User: The target is a TraR/DksA family transcriptional regulator from Actinomycetota.

Target sequence: MDQATLDELRSQLEGERAQHIELLDEYGADPYSDEVKNLDIGNDGFADSAQATEERSELLGQIDAARHRVQQIDTALAQMDEGSYGICEDCGDQIQAARLEVRPLSVKCVDCAAKAG

Starting antibody Fv, numbered sequentially along each chain: VH: DVQLQESGPSLVKPSQTLSLTCSVTGDSVGGLSWSWIRKFPGNRLEYMGFVTKNGDTEYNPSLKSRISITRDTSKNQYYLDLNSVTTEDTATYYCANILLDYWGQGTLVTVSA VL: DIVLTQSPATLSVTPGNSVSLSCRASQSIEIEVHWYQQKSHESPRLLIKYAITLESGIPSRFSGSGSGTDFTLSINSVETEDFGMYFCQQSYDILMTFGGGTKLEIK

This is the structural model for those sequences.
């Protein structure tokens, strides 16, 4: 993979990472632990405990998804620094550039990903 | 800002080739990756395929024998060719970038005898 | 193919109320899901990318959640401009697919 393509993917991932970090900061959530200090649940005053429980569960799901995405991006950025980005972790072949443009966090080539599924 | 606009015939006869052009302004066709999508009557969306900035293509397997996506960087355009059309290919066709955050306005193509 | 199943097919709501739209994938797609709004005679508009990330210029009343197979688009305090079709789309596989859509309409 040429350096210009790699630099574009890095910039894209860094931008996405920053958005997720901003979301986590908004809720006082640490990207690398399960601590949440400033969790705020909607308080429309309807006194519906089932609805309040659902909103809390949904917010926690958003936090967990953002944490997972940040960790995937950090792994990819580290691989770019090491020169191992774009190499299938199962077979060692180069992952197609088209696959990485659509799914930049791919760690398996198309064939190995199909076998794992 | 990137702008996309589809052009081509609105009526194509069965067995002919449907050919559409996407004109790109605000960025270079050769510097980004591009898609074609269609929406059938009844609101079903189908991703047709893409061409990458390196010129690699991937096509929906259901269309693979009939579809070709090409580009002309000197005209800042990319193209859809769909061979051997039937009435089931009647749809609104959209061009878009590969990430689907920029879309053309869409063009309705009717396949009718 | 990764099948995305959206429910309900139609959702009627009075403006000012909140709603949630469901998208379920036939296999885990991690967070590789994106949400689009399409109003009559318009092109699809990207709302949410990667399950939770709000696209620039989209009102904050829109939010997304989920990972794996179950995803939700939520609209807090629906406005009259929000009525239309909503689609989820996955980018986990190189063959990208769309859900069948949910029509949000006035009650």
């Amino acid at each position: 993979m040429d350096q210009a393509t790699l630099d574009e993917l890095r910039s894209q991932l860094e931008g996405e990472r920053a958005q997720h970090i901003e979301l986590l900061d908004e809720y006082g959530a640490d990207p690398y632990s399960d601590e949440v200090k400033n969790l705020d649940i909607g308080n429309d005053g309807f006194a519906d405990s089932a609805q309040a429980t659902e909103e809390r569960s949904e917010l926690l799901g958003q936090i967990d998804a953002a944490r997972h995405r940040v960790q995937q991006i950090d792994t990819a950025l580290a691989q770019m620094d090491e020169g191992s980005y774009g190499i299938c972790e199962d077979c060692g072949d180069q992952i197609q550039a088209a696959r990485l443009e659509v799914r930049p966090l791919s760690v398996k080539c198309v064939d190995c990903a199909a076998k794992a599924g | 800002d990137v702008q996309l606009q589809e052009s081509g015939p609105s009526l194509v006869k069965p067995s002919q080739t449907l050919s559409l052009t996407c004109s790109v302004t605000g960025d270079s066709v050769g510097g980004l990756s591009w898609s074609w999508i269609r929406k059938f009557p009844g609101n079903r969306l189908e991703y047709m395929g893409f061409v990458t900035k390196n010129g690699d293509t991937e096509y929906n397997p259901s269309l693979k024998s009939r579809i070709s996506i090409t580009r002309d960087t000197s005209k800042n355009q990319y193209y859809l060719d769909l061979n051997s059309v039937t009435t089931e290919d009647t749809a609104t066709y959209y061009c878009a970038n590969i990430l689907l955050d920029y879309w053309g306005q869409g063009t309705l193509v009717t396949v009718s005898a | 193919d990764i099948v995305l199943t959206q429910s309900p097919a139609t959702l009627s709501v009075t403006p000012g109320n909140s709603v949630s739209l469901s998208c379920r994938a036939s296999q885990s797609i991690e967070i590789e899901v994106h949400w689009y709004q399409q109003k009559s005679h318009e092109s699809p508009r990207l709302l949410i990318k990667y399950a939770i990330t709000l696209e620039s210029g989209i009102p904050s009343r829109f939010s997304g959640s989920g990972s794996g197979t179950d995803f939700t688009l939520s609209i807090n305090s629906v406005e009259t401009e929000d009525f239309g079709m909503y689609f989820c789309q996955q980018s986990y596989d190189i063959l990208m697919t769309f859900g069948g859509g949910t029509k949000l309409e006035i009650k």

Every structure and outcome here is a computational prediction, and none is a laboratory measurement. What does H:E58K + H:L99F do?

Advisor: The pair is predicted to weaken binding. H:E58 in CDR-H2 only grazes the target's Q96 and A98, and H:L99 in CDR-H3 only grazes its E101. The new design cannot be placed reliably on the target, so it is unclear whether the charge reversal, the added ring or both are responsible. The starting design remains the running best.

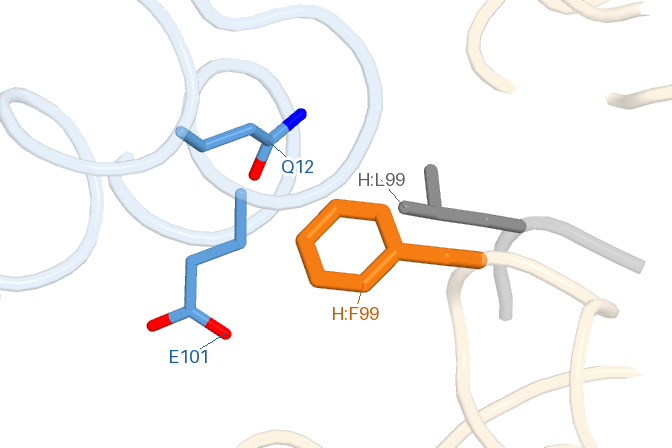
H:L99F near target Q12 and E101, with the old side chain in gray, the new one in orange and target residues in blue. Throughout, dashed lines are the polar contacts of just the one model drawn; the text counts only contacts that most of the models share.

User: What about H:D56E?

Advisor: Predicted binding is essentially unchanged. H:D56 in CDR-H2 has no consistent partner on the target, and glutamate keeps its charge while reaching a little farther. This design's pose is uncertain, and the substitution is not kept.

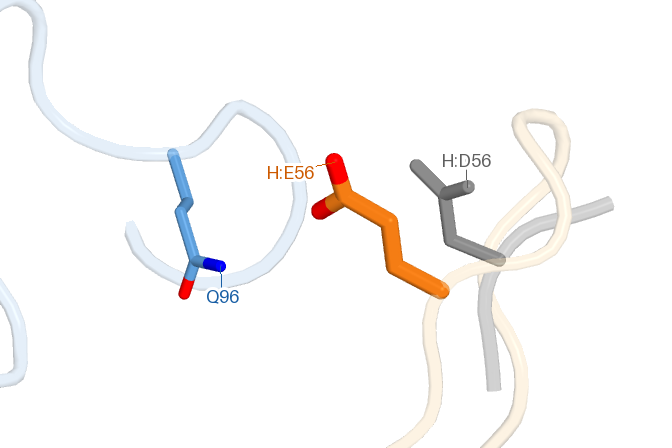
H:D56E beside target Q96.

User: How does L:E32L + L:T53S fare?

Advisor: This design is predicted to weaken binding and is set aside. L:E32 in CDR-L1 forms salt bridges with the target's R69 and R103, while L:T53 in CDR-L2 just brushes its Q19 and H20. Leucine cannot pair with arginine by charge, which makes it the likelier cause, but both positions change together and no dependable pose emerges.

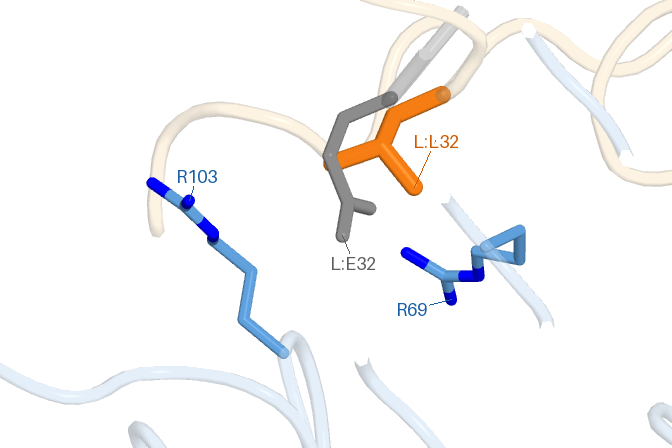
L:E32L with target R69 and R103.

User: And L:Y92K?

Advisor: It is predicted to weaken binding, so the tyrosine stays. L:Y92 in CDR-L3 lies against the target's R103, and aromatic rings make good partners for arginine's flat guanidinium group. Lysine removes the ring and probably brings like charges together, although the pose is too uncertain to show this.

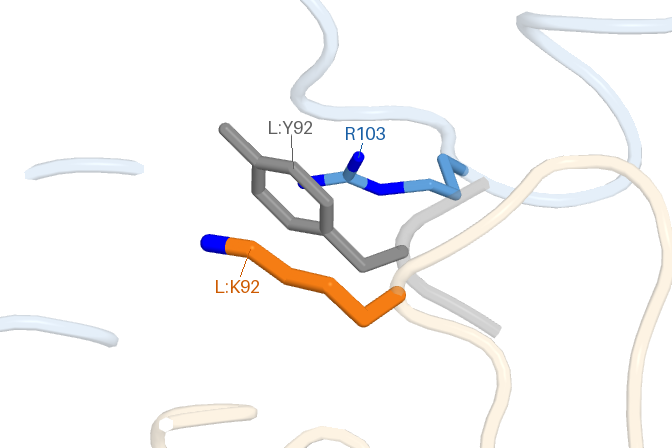
L:Y92K next to target R103.

User: What happens with L:Y92W?

Advisor: Binding is predicted to stay about level. Tryptophan rests against the target's R103 as tyrosine does and adds a backbone hydrogen bond with it, but L:E30 loses its salt bridge to the same arginine. The gain and loss may cancel. Either ring seems acceptable, and the running best keeps tyrosine.

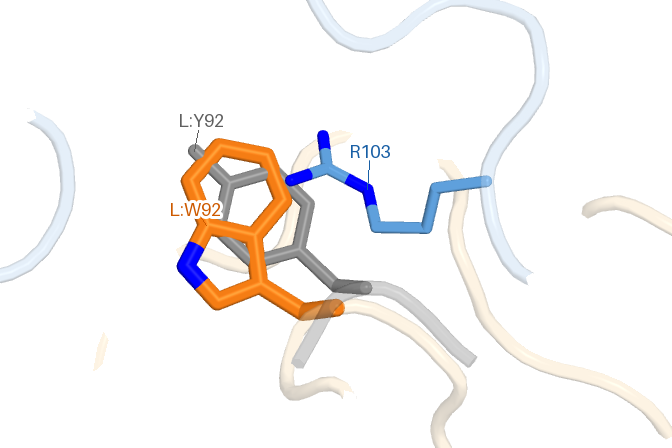
L:Y92W next to target R103.

User: What does H:E58G do?

Advisor: It makes little difference to predicted binding and is not adopted. No reliable pose is available, but tolerance of glycine suggests that the glutamate's faint contact with the target's Q96 and A98 contributes little. The earlier loss with H:E58K + H:L99F therefore probably comes from something those substitutions introduce.

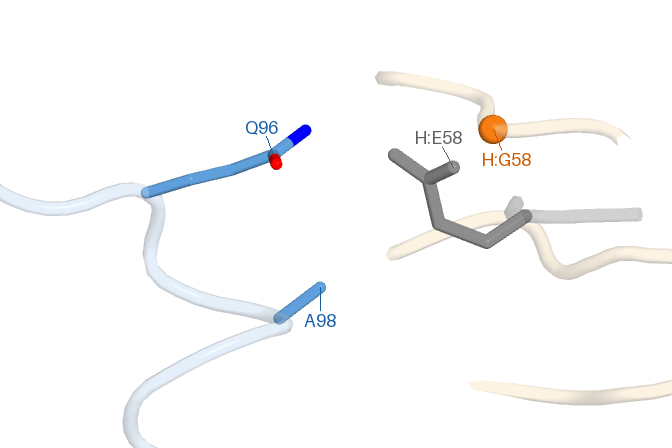
H:E58G near target Q96 and A98.

User: How about H:F50Y + L:E32I?

Advisor: Together they are predicted to weaken binding, and neither is kept. H:F50 in CDR-H2 covers the target's A98 and V102, a nonpolar patch where an added hydroxyl may be unwelcome. Isoleucine at L:32 gives up the charge that pairs with the target's R69 and R103. With both changed and the pose unresolved, their effects cannot be separated.

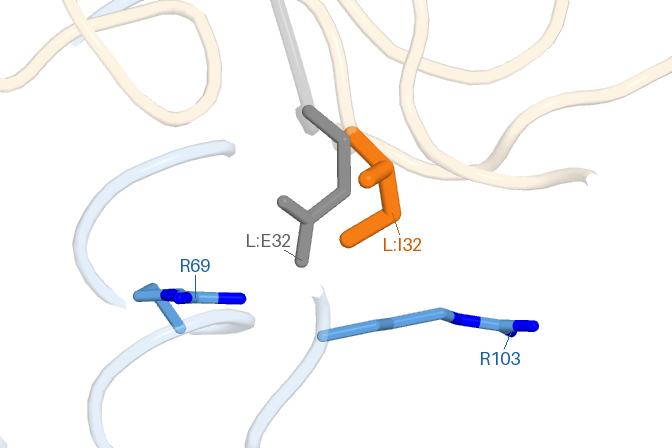
L:E32I with target R69 and R103.

User: And H:S33L + L:Y50F?

Advisor: The prediction shows no real change in binding. In the running best, H:S33 in CDR-H1 hydrogen-bonds to the target's E101, and L:Y50 in CDR-L2 sits against its E16 and R69. Both substitutions remove a hydroxyl, so neither hydroxyl looks essential, though opposing effects could be hidden and the new pose is uncertain. The running best stands.

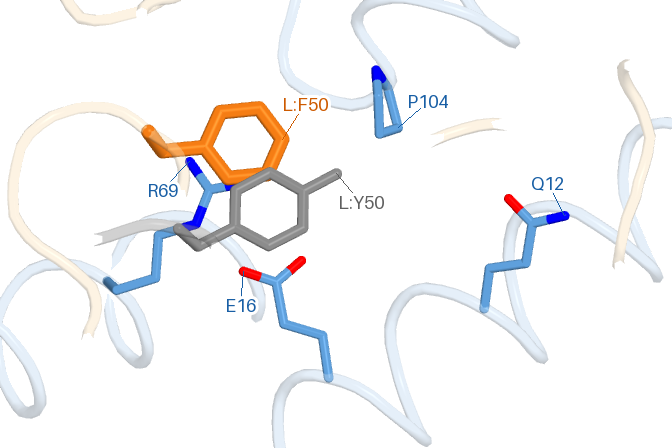
L:Y50F among target Q12, E16, R69 and P104.

User: What is the effect of L:E32Q?

Advisor: This substitution is predicted to weaken binding. Glutamine is nearly the size of glutamate and can still hydrogen-bond, but it cannot form the salt bridges to the target's R69 and R103. Although there is no trustworthy pose, the result points to the negative charge itself, which also fits the losses in the designs with leucine or isoleucine here. L:E32 stays.

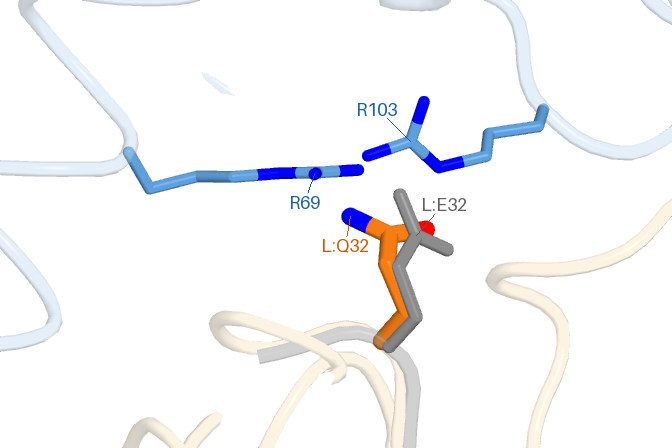
L:E32Q with target R69 and R103, with the variant overlaid on the earlier design's pose.

User: What comes of H:N54R + L:I31M?

Advisor: The pair is predicted to strengthen binding greatly, and this design becomes the running best. L:I31 in CDR-L1 contacts the target's R69, and the longer, more flexible methionine also reaches A65 on the same helix. In CDR-H2, H:N54 skims the target's T5, while the arginine finds no stable partner in this pose.

Other contacts shift too. H:K53 gains a hydrogen bond to target T5, L:Y50 gains one to the backbone of target V102, and H:I98 meets target A98. H:T52 leaves that alanine, L:E30 loses its hydrogen bond to target Q72, and L:G64 loses its backbone bond with target Q62. Better packing by methionine is plausible, but neither substitution can be credited alone.

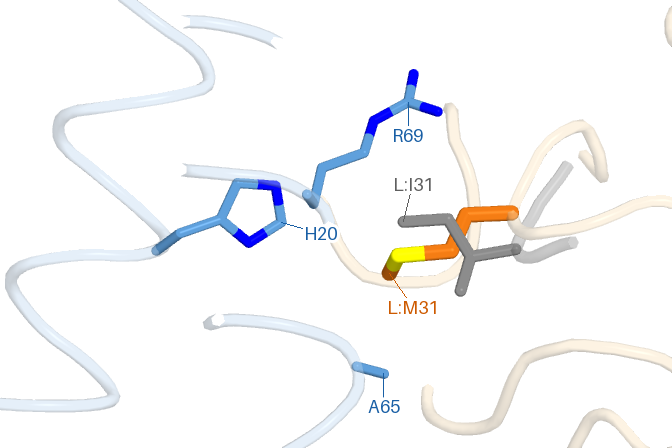
L:I31M with target H20, A65 and R69.

User: What does H:F50K do?

Advisor: It is predicted to weaken binding sharply and is dropped. In the running best, the phenylalanine rests on the target's A98. Lysine replaces that broad nonpolar face with a charged chain, probably a poor match for an alanine with the target's R99 next door. The modelled complex has no settled pose.

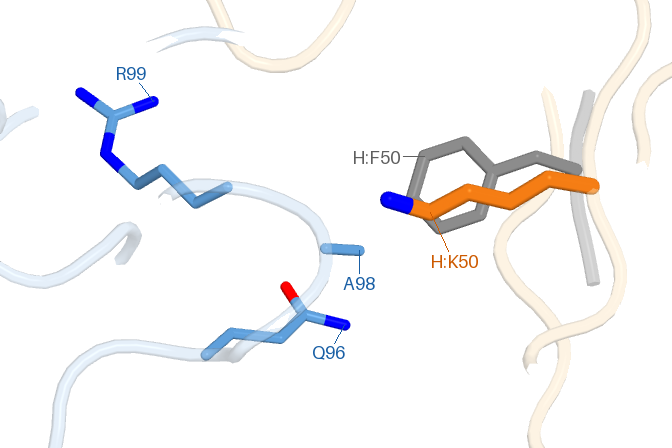
H:F50K near target Q96, A98 and R99, with the variant overlaid on the earlier design's pose.

User: And H:I98L?

Advisor: Leucine is predicted to strengthen binding, making this the new running best. Before and after, this CDR-H3 side chain sits against the target's A98, E101 and V102, so the contacts do not explain the gain. Leucine has the same size but branches farther from the backbone, which may fit this surface more comfortably.

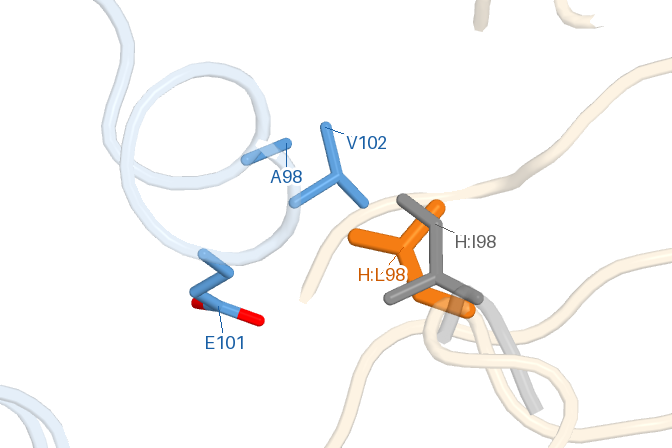
H:I98L against target A98, E101 and V102.

User: How does L:E30W + L:S91Y turn out?

Advisor: This combination is predicted to weaken binding and is not carried forward. In CDR-L1, L:E30 has a salt bridge to the target's R103, whereas tryptophan makes only glancing contact with that residue and target H68. In CDR-L3, L:S91 nestles against the target's V102 and hydrogen-bonds to its backbone. Tyrosine still touches the valine, but it trades that bond for one to target R69 and also contacts target R103. The new contacts apparently fail to repay what is lost, though either substitution could be the cause.

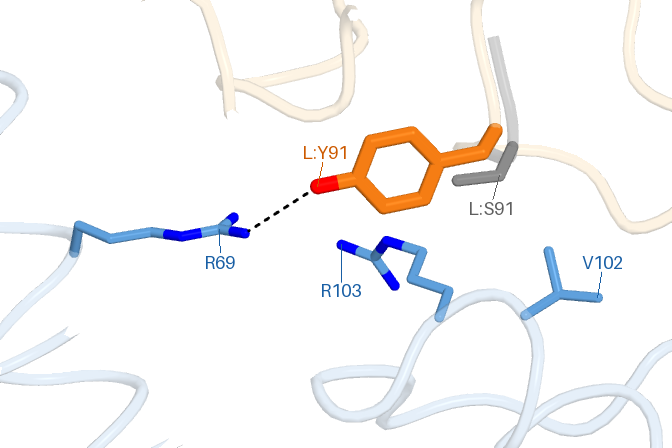
L:S91Y with target R69, V102 and R103.

User: What about L:S91W?

Advisor: It is predicted to weaken binding severely, so serine stays. Tryptophan removes the small hydroxyl group well placed to reach the backbone of the target's V102, and adds a large double ring. Crowding is a reasonable inference, consistent with the tyrosine design, but no convincing pose is available to confirm it.

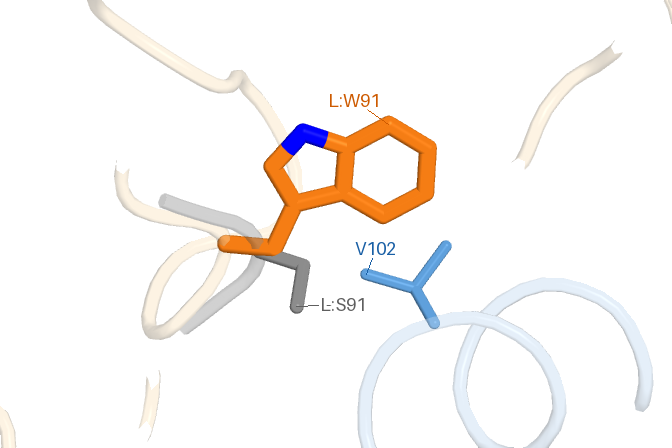
L:S91W beside target V102.

User: What happens with L:M31A?

Advisor: Alanine is predicted to weaken binding. In the running best, methionine lies against the target's H20 and R69, while alanine scarcely reaches the arginine. A new contact between framework residue L:S65 and the target's Q62 does not make up for it. The longer side chain is retained and probably fills useful space, although this comparison does not test it against the original isoleucine.

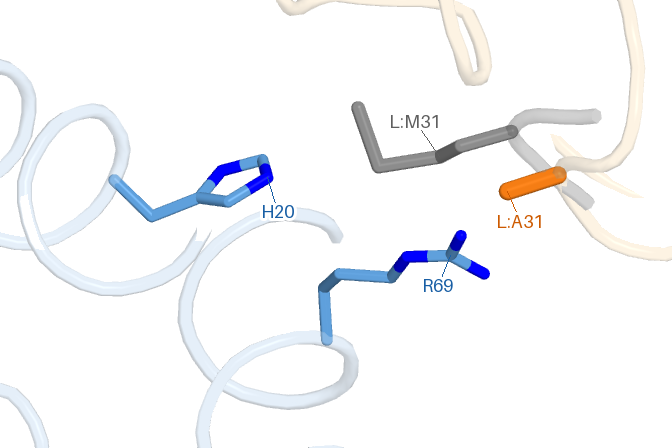
L:M31A with target H20 and R69.

User: And H:L98W + L:I94Q?

Advisor: These are predicted to weaken binding by a wide margin, and both are discarded. H:L98 fits against the target's A98, E101 and V102, and L:I94 in CDR-L3 contacts its V110 in the running best. Tryptophan may be too bulky for the first site and glutamine too polar for the second. The pose is unresolved, and their separate effects are unknown.

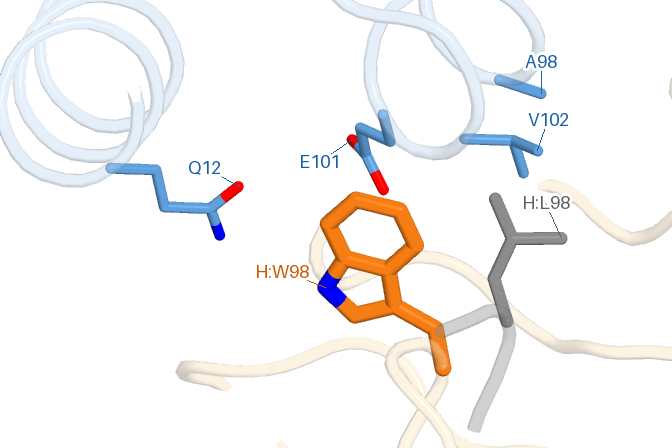
H:L98W among target Q12, A98, E101 and V102.

User: What does L:E30L + L:I94T do?

Advisor: The design is predicted to weaken binding considerably, leaving the running best as it is. Leucine cannot keep the L:E30 salt bridge to the target's R103, and threonine offers less nonpolar surface to target V110 than isoleucine does. Both losses echo earlier designs, but neither position is changed alone, and this complex has no reliable pose.

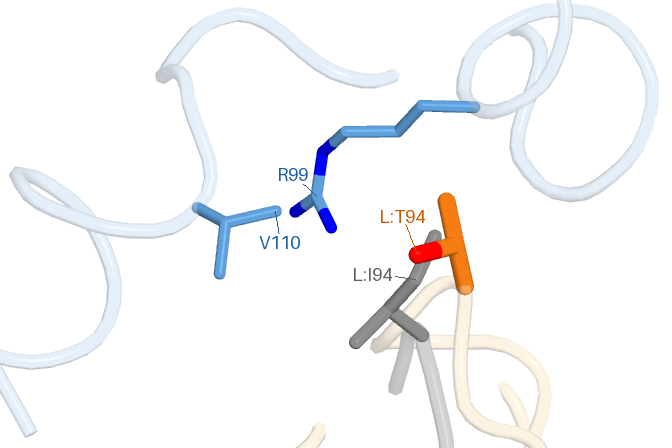
L:I94T near target R99 and V110.

User: How about L:T53L?

Advisor: It is predicted to strengthen binding substantially and becomes the running best. The threonine in CDR-L2 touches and hydrogen-bonds to the target's Q19. Leucine gives up that bond but lies across both Q19 and H20 on the target helix, while framework residue L:K49 now hydrogen-bonds to the glutamine. L:I52 and the L:G64 backbone also engage target Q62, and L:Y92 loses a backbone hydrogen bond with target R99. The gain probably comes from broader packing, with a neighbor supplying the polar contact.

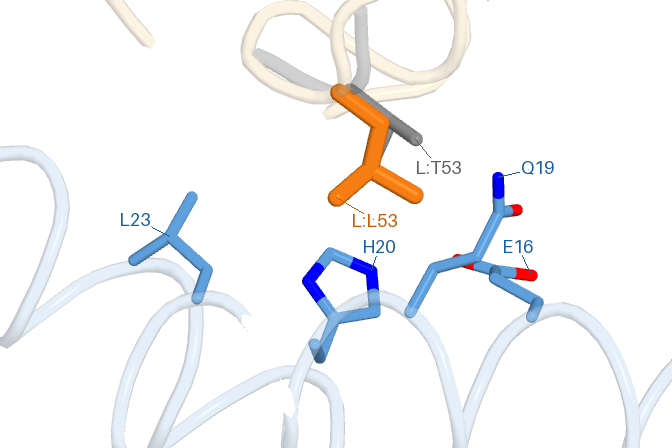
L:T53L with target E16, Q19, H20 and L23, with the old binder overlaid on the new pose.

User: Which design is best overall?

Advisor: It is the one carrying H:N54R + H:I98L + L:I31M + L:T53L. It is predicted to bind far more strongly than the starting design, and its interface is modelled with confidence. In this pose, H:R54 forms a salt bridge with the target's D2, a contact absent when the arginine first appears.

Its sequences are: VH: DVQLQESGPSLVKPSQTLSLTCSVTGDSVGGLSWSWIRKFPGNRLEYMGFVTKRGDTEYNPSLKSRISITRDTSKNQYYLDLNSVTTEDTATYYCANLLLDYWGQGTLVTVSA VL: DIVLTQSPATLSVTPGNSVSLSCRASQSIEMEVHWYQQKSHESPRLLIKYAILLESGIPSRFSGSGSGTDFTLSINSVETEDFGMYFCQQSYDILMTFGGGTKLEIK

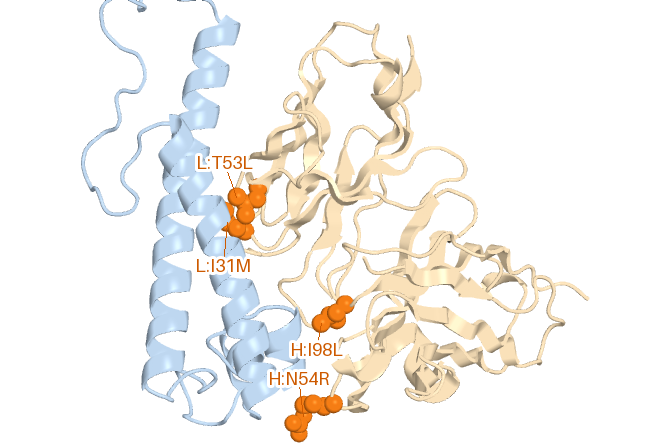
The whole final complex, with the target in pale blue, the binder in pale orange and side chains that differ from the start as orange spheres.

User: What does this target want from a binder?

Advisor: The predictions favor negative charge facing the target's R69 and R103. The clearest case is L:E32, where even glutamine falls short. L:E30 also pairs with the target's R103, though it is only tested in paired substitutions. An aromatic ring at L:92, tyrosine or tryptophan, suits the same arginine.

Around the target's A98 and V102, they favor nonpolar side chains of the right shape: phenylalanine at H:50 and leucine at H:98, supported by L:M96 and, on weaker evidence, L:I94. L:91 appears to need a small residue such as serine.

Along the target helices bearing Q19, H20, A65 and R69, they favor aliphatic side chains with enough reach, namely leucine at L:53 and methionine at L:31, alongside L:Y50 and L:I52.

The changes to avoid, by these predictions, are removing the charge at L:32, placing lysine at H:50 or L:92, putting a large ring at L:91 and shrinking L:31 to alanine. Bulk at H:98 and polar residues at L:94 are also suspect, though neither is tested alone.